# Side-chain changes in a nanobody against bacterial thioredoxin

This site on bacterial thioredoxin poses a mixed chemical problem. Leucines and valines lie beside arginines and loop backbone, so a binder must cover nonpolar surface without stranding polar groups away from water.

Target sequence: MGERATLVQFSTAFCQPCRATRRILDEVAGMVAGVTHVEVDAEARLDLVRRLGVMRTPTVLVLDAAGRVTRRASGQPRKADVIAALGDAVP

Starting nanobody (VHH): QLQLVESGGGLVQAGGSLRLSCTASGFAFDMGWFRQGPGKEREFVAVIEWIGGRTYYVDSVKGRFTISRDNAKNTLYLQMNSLKSEDTAVYYCAADETLDGEFDYWGKGTRVTVSS

This is the structural model for those sequences.
Amino acid sequence: MGERATLVQFSTAFCQPCRATRRILDEVAGMVAGVTHVEVDAEARLDLVRRLGVMRTPTVLVLDAAGRVTRRASGQPRKADVIAALGDAVP
Amino acid sequence: QLQLVESGGGLVQAGGSLRLSCTASGFAFDMGWFRQGPGKEREFVAVIEWIGGRTYYVDSVKGRFTISRDNAKNTLYLQMNSLKSEDTAVYYCAADETLDGEFDYWGKGTRVTVSS
Repeated sequence: MGERATLVQFSTAFCQPCRATRRILDEVAGMVAGVTHVEVDAEARLDLVRRLGVMRTPTVLVLDAAGRVTRRASGQPRKADVIAALGDAVP
Repeated sequence: QLQLVESGGGLVQAGGSLRLSCTASGFAFDMGWFRQGPGKEREFVAVIEWIGGRTYYVDSVKGRFTISRDNAKNTLYLQMNSLKSEDTAVYYCAADETLDGEFDYWGKGTRVTVSS
């Protein structure tokens, strides 16, 4: 069984909205089989930050099973918006 | 655990071509090929980055080898043209599943022998 979707979160240290976002994404990933949450340290991966146009942390990318970005959120997302975005990514 | 299975190796005459495949058991971000010739250390051959699909090659294979991937099939390819005896090696598939910039998962390899 392959991975159905991935939630990629860009974060920095000492970022309260990043901690809140982590909790939301961990919860949502736990609710839906085949969904993984990956957290990226934006300061360690400035190459990715620049290439993806990440303007602030947290930033969340929703990837489908093929690794395509289907949705993006800049700033702390609402839980309901993450769930809805997964509906678009998960077949 | 992510599993990587290479295939497509074999015996080929110099100047010939082979296409290697690597099937991953799940999604991986960056993927690449490495090789280890007889009595040599493992060396980088090629990588394809998840973001933007950028590709990088060791100088000795540029223009002859092409890395590509089919994300829908979780499969990585290496098209090897104009093969030379120095390309003889075990070729390994590698994958970065966590976006940490390091290859954490490796296949068992597929042998390529280039004869004169």

All structures and shifts in binding described here came from computation, and none was checked by experiment. Each variant was made from the running best, initially the starting design. Numbering is sequential along each chain and follows no antibody scheme.

## L99I

The binder's Leu99, changed here to isoleucine, lay against target Val40 and Leu48, its backbone hydrogen-bonded to Arg45. The variant was predicted to bind more weakly. Isoleucine could not be placed reliably, but branching nearer the backbone may fit this patch poorly.

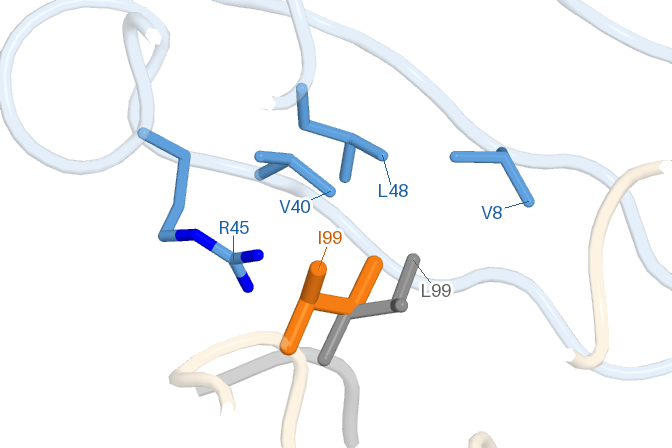
L99I near target Val8, Val40, Arg45 and Leu48, with the old side chain gray, the new one orange and target residues blue. The close-ups each come from a single predicted structure, whose polar contacts are dashed; a bond that most other predictions lack is treated as absent in the text.

## L99Q

Glutamine next replaced the same leucine beside target Val40 and Leu48. The calculation disfavored it. No dependable geometry emerged, though an amide would plausibly be a poor partner for these hydrocarbon side chains.

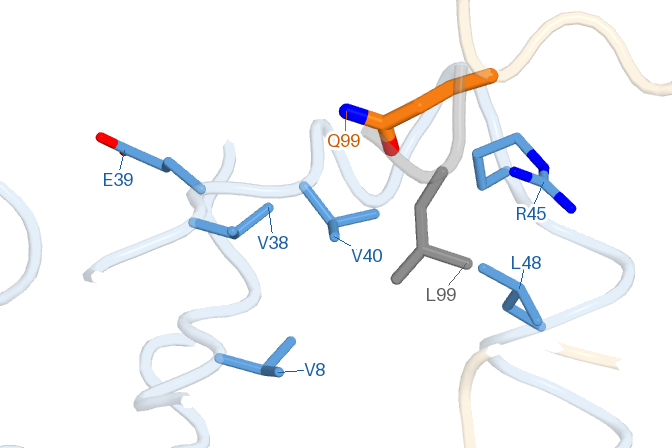
L99Q beside target Val8, Val40, Arg45 and Leu48.

## W50T

Threonine replaced binder Trp50, which touched target Leu63 and hydrogen-bonded to the Gly67 backbone. A weaker binder was expected. The new contacts were uncertain, but threonine is probably too short to do both jobs.

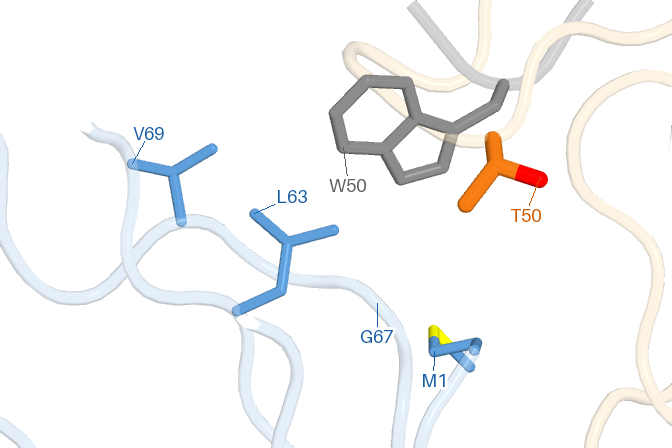
W50T with target Met1, Leu63, Gly67 and Val69.

## D100W

Binder Asp100, which only grazed target Arg45, became tryptophan. Predicted binding weakened. The ring had no well-defined position, and either its bulk or the loss of negative charge near the arginine could have been responsible.

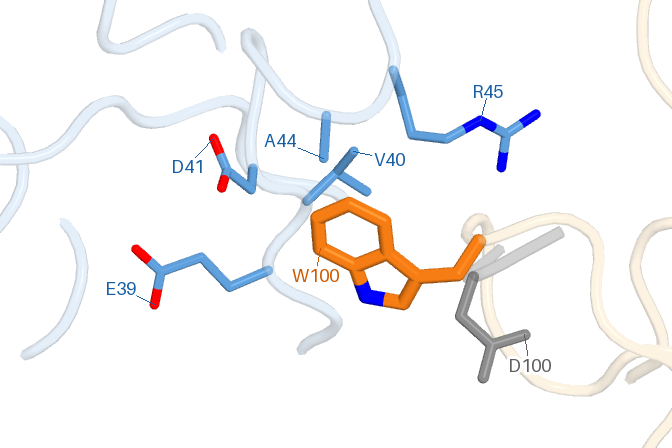
D100W overlaid on the earlier pose, near target Glu39, Asp41 and Arg45.

## F29W

The binder's Phe29 rested on target Val8 and Leu63 and was enlarged to tryptophan. This change was disfavored by the calculation. The indole was not placed with confidence, and it may exceed the room available over these strand residues.

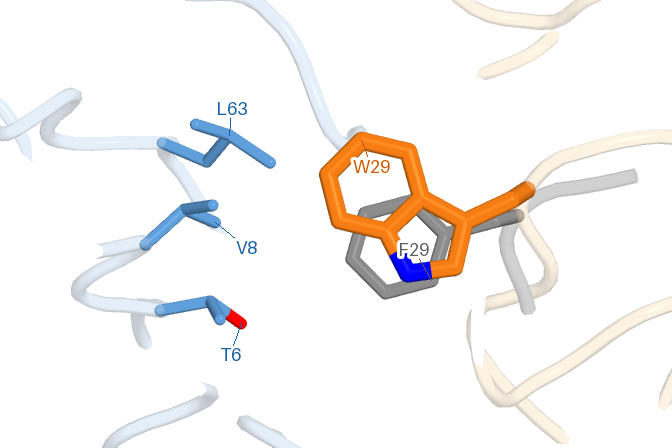
F29W beside target Thr6, Val8 and Leu63.

## L99H

Histidine was tried in place of binder Leu99, against target Val40 and Leu48. The variant was expected to bind more weakly, leaving the starting design as the running best. Its contacts were unresolved, but a flat, polar ring seems a poor substitute for leucine on an aliphatic surface.

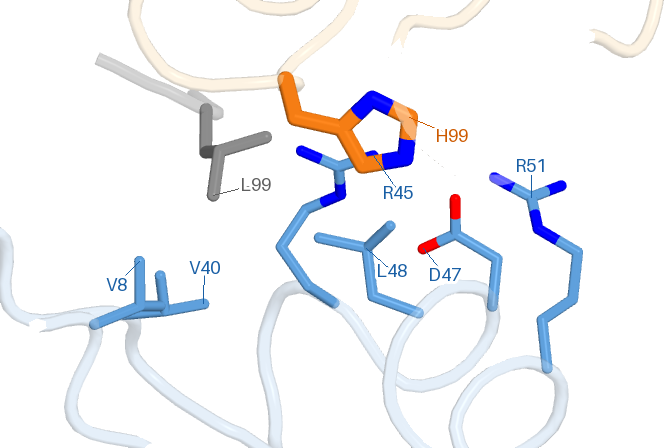
L99H superimposed on the earlier pose, with target Val40, Arg45 and Leu48.

## I51W

Binder Ile51, which sat against Leu48, Arg51 and Leu52 on a target helix, became tryptophan. The variant was predicted to bind more tightly and became the running best.

Trp51 kept contact with target Arg51 and Leu52, gave up Leu48 and reached Val69. Its backbone hydrogen-bonded to Arg51, while its side chain bonded to that arginine's backbone. The indole probably helped by combining a broad packing face with an NH donor, which isoleucine's side chain lacks.

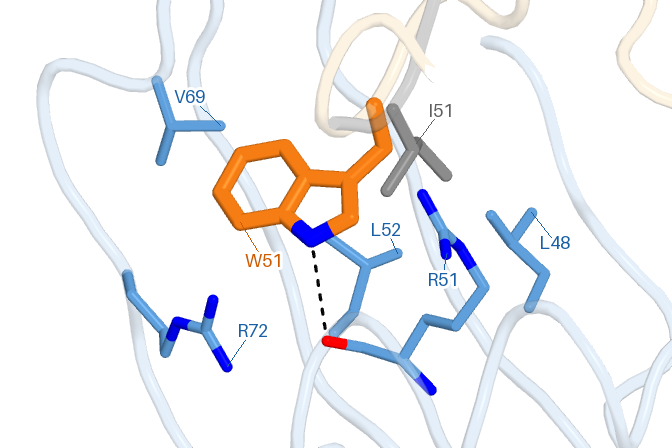
I51W among target Leu48, Arg51, Leu52 and Val69.

## W50R

With I51W carried forward, binder Trp50 touched target Leu52 and Leu63 and still bonded to the Gly67 backbone. Changing it to arginine gave a much weaker predicted binder. No trustworthy pose resulted, though burying a charge between leucines would probably be costly.

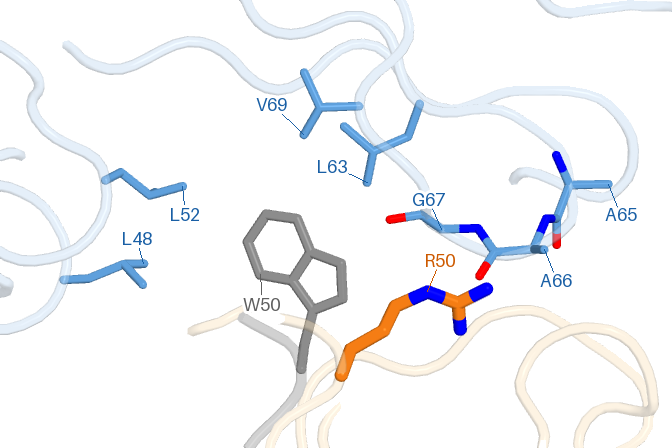
W50R overlaid on the earlier pose, near target Leu52, Leu63 and Gly67.

## W50A

The same tryptophan, spanning target Leu52, Leu63 and Gly67, was cut back to alanine. The calculation strongly disfavored this. Alanine's placement was uncertain, but together with threonine and arginine it suggested that this position needs a large, mostly nonpolar side chain, perhaps with its hydrogen bond too.

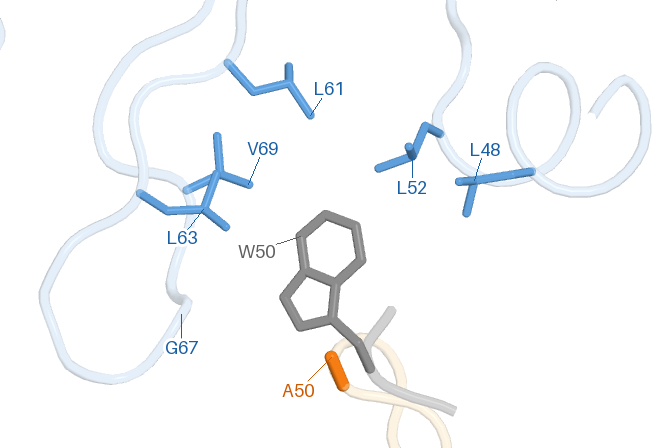
W50A laid onto the earlier pose, with target Leu52, Leu61, Leu63 and Gly67.

## T98K

Lysine replaced binder Thr98, which made only glancing contact with target Val38. A stronger binder was expected, and the change joined I51W in the running best. Lys98 also merely brushed Val38, so the contacts did not explain the gain. Longer-range attraction to target Glu39 is one possibility.

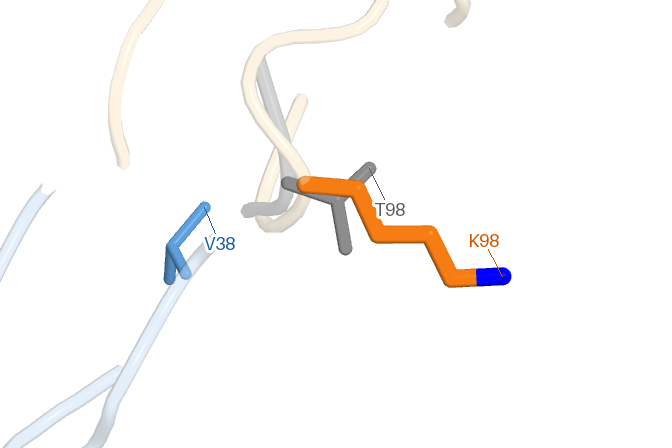
T98K beside target Val38.

## F27S

Binder Phe27, lying against target loop residues Met1, Ala66 and Gly67, became serine. The calculation favored the variant, making I51W/T98K/F27S the running best.

Ser27 packed against target Met1, formed a backbone-to-backbone hydrogen bond with it, and bonded to the Ala65 backbone. Elsewhere, binder Trp50 gained contact with target Met1 and binder Leu99 with target Val8, while binder Asn71 lost its packing and hydrogen bond to target Ala66. A small polar residue may have suited the loop backbone and let neighboring side chains settle closer.

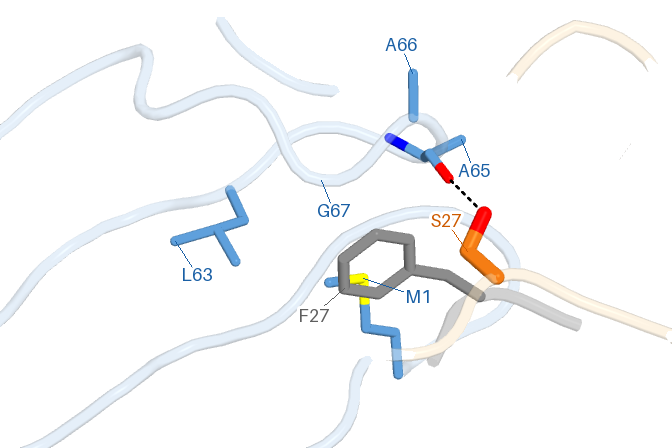
F27S with target Met1, Ala65, Ala66 and Gly67.

## R54W

The binder's Arg54 leaned on target Arg51 despite their like charges, and was changed to tryptophan. Binding was predicted to be far weaker. Trp54 still touched Arg51, and binder Tyr56 gained a hydrogen bond to it, but the bond from the binder's Trp51 backbone disappeared. Disturbing that arrangement may have cost more than relieving the repulsion returned.

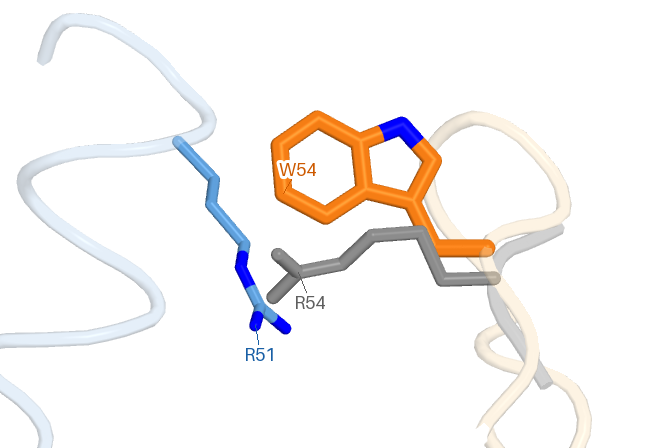
R54W next to target Arg51.

## L99D

Aspartate replaced binder Leu99, which by now contacted target Val8, Val40 and Leu48 and retained its backbone bond to Arg45. The variant was heavily disfavored by the calculation. Its geometry was unresolved, but stripping water from a carboxylate on this nonpolar patch would probably outweigh any attraction to the arginine.

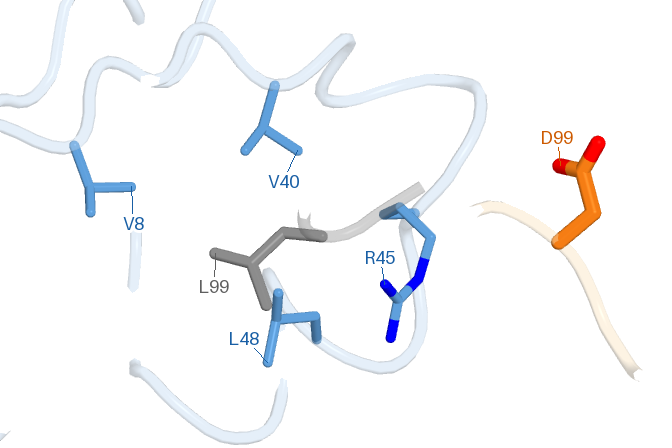
L99D overlaid on the earlier pose, among target Val8, Val40, Arg45 and Leu48.

## F29W on the I51W/T98K/F27S background

Tryptophan was tried again at binder Phe29, which now touched target Met1 as well as Val8 and Leu63. This time a far weaker binder was expected. Again the larger ring had no reliable placement, consistent with a space better sized for phenylalanine.

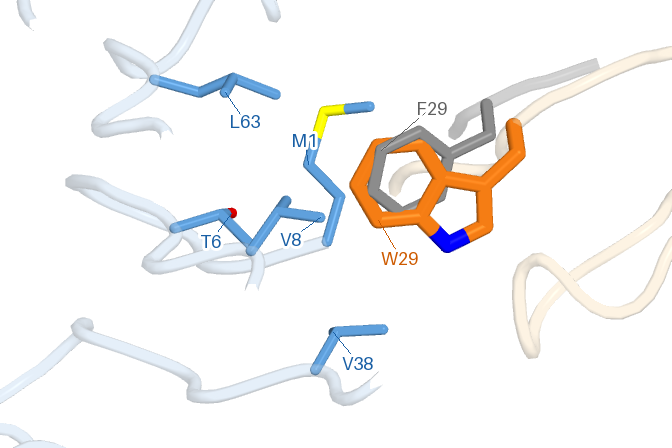
F29W near target Met1, Val8, Val38 and Leu63.

## K98M

Binder Lys98, just skimming target Val38, Glu39 and Val40, became methionine. The variant was predicted to bind more weakly. Met98 kept the faint valine contacts but not the one with Glu39. Lysine's advantage over both neutral residues would fit an electrostatic contribution, although no salt bridge was modelled.

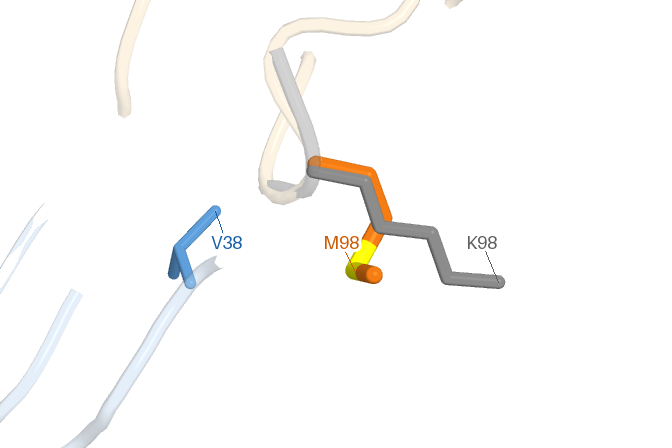
K98M beside target Val38.

## A28G

Glycine replaced binder Ala28, which scarcely reached target Met1. Predicted binding fell sharply. The variant gave no dependable pose, and so slight a contact does not explain the loss. Glycine may have loosened the binder loop carrying Ser27 and Phe29.

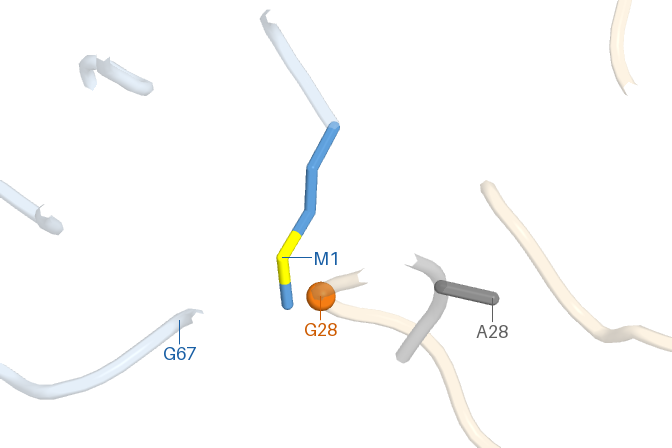
A28G superimposed on the earlier pose, near target Met1 and Gly67.

## W51I

Binder Trp51, hydrogen-bonded to target Arg51 and packed against it, Leu52 and Val69, was returned to isoleucine. The calculation strongly disfavored the reversal. Isoleucine could not be confidently positioned in this background, which supported the inference that the indole's reach and hydrogen bonding mattered.

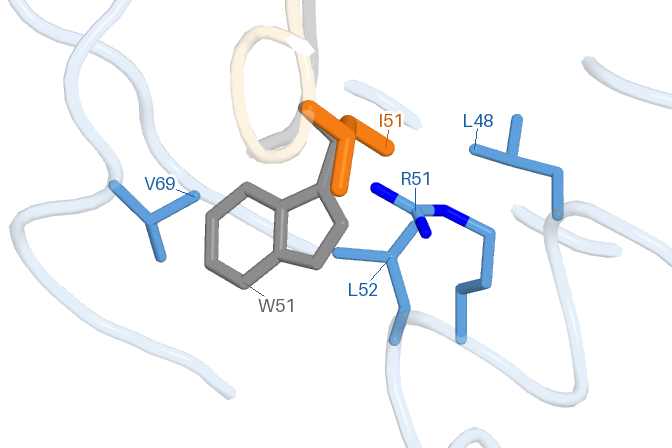
W51I laid onto the earlier pose, with target Leu48, Arg51, Leu52 and Val69.

## S27G

Binder Ser27, which engaged target Met1 and the Ala65 backbone, was reduced to glycine. The result was expected to be a much weaker binder. Gly27 kept only the backbone bond with Met1. Binder Trp50 also lost its Met1 contact, and binder Trp51 lost its hydrogen bonds with target Arg51. Serine thus seemed to offer more than small size, perhaps holding the loop in place through its hydroxyl.

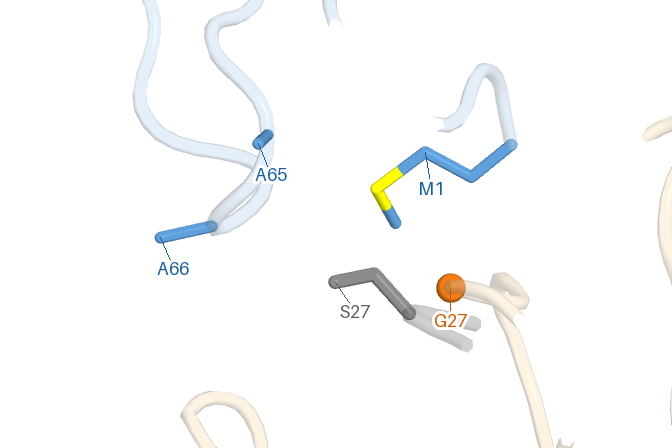
S27G beside target Met1, Ala65 and Ala66.

## F27S/I51W/T98K

The best design overall carried F27S/I51W/T98K. It was predicted to bind far more tightly than the start, with moderate confidence in the modelled interface.

Final sequence: QLQLVESGGGLVQAGGSLRLSCTASGSAFDMGWFRQGPGKEREFVAVIEWWGGRTYYVDSVKGRFTISRDNAKNTLYLQMNSLKSEDTAVYYCAADEKLDGEFDYWGKGTRVTVSS

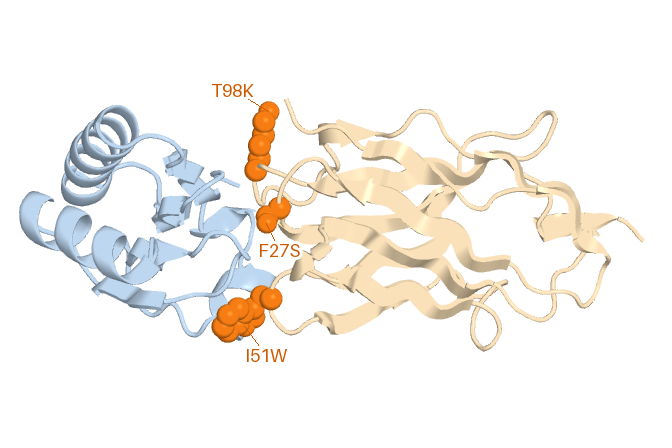
The final complex, with the target pale blue, the binder pale orange and the side chains of F27S/I51W/T98K as orange spheres.

## What this target wants from a binder

The predictions favored a closely fitted nonpolar core: binder Phe29 over target Met1, Val8 and Leu63, and binder Leu99 against target Val8, Val40 and Leu48. Tryptophan was preferred at binder positions 50 and 51, where it could both pack and donate a hydrogen bond to the target backbone, at Gly67 and Arg51 respectively.

Around that core, the calculation preferred a small hydrogen-bonding serine at binder position 27 and a positive lysine at 98. The binder's Glu49 formed a salt bridge with target Arg51 and its Glu97 bonded to the target's Met1 backbone, but neither was varied.

The predictions argued against polar, charged or beta-branched replacements for binder Leu99, a larger ring at 29, small or charged residues at 50, and glycine at 27 or 28. They also disfavored tryptophan in place of binder Arg54 or Asp100, so added bulk appeared useful only where it matched both the target's surface and its hydrogen-bonding groups.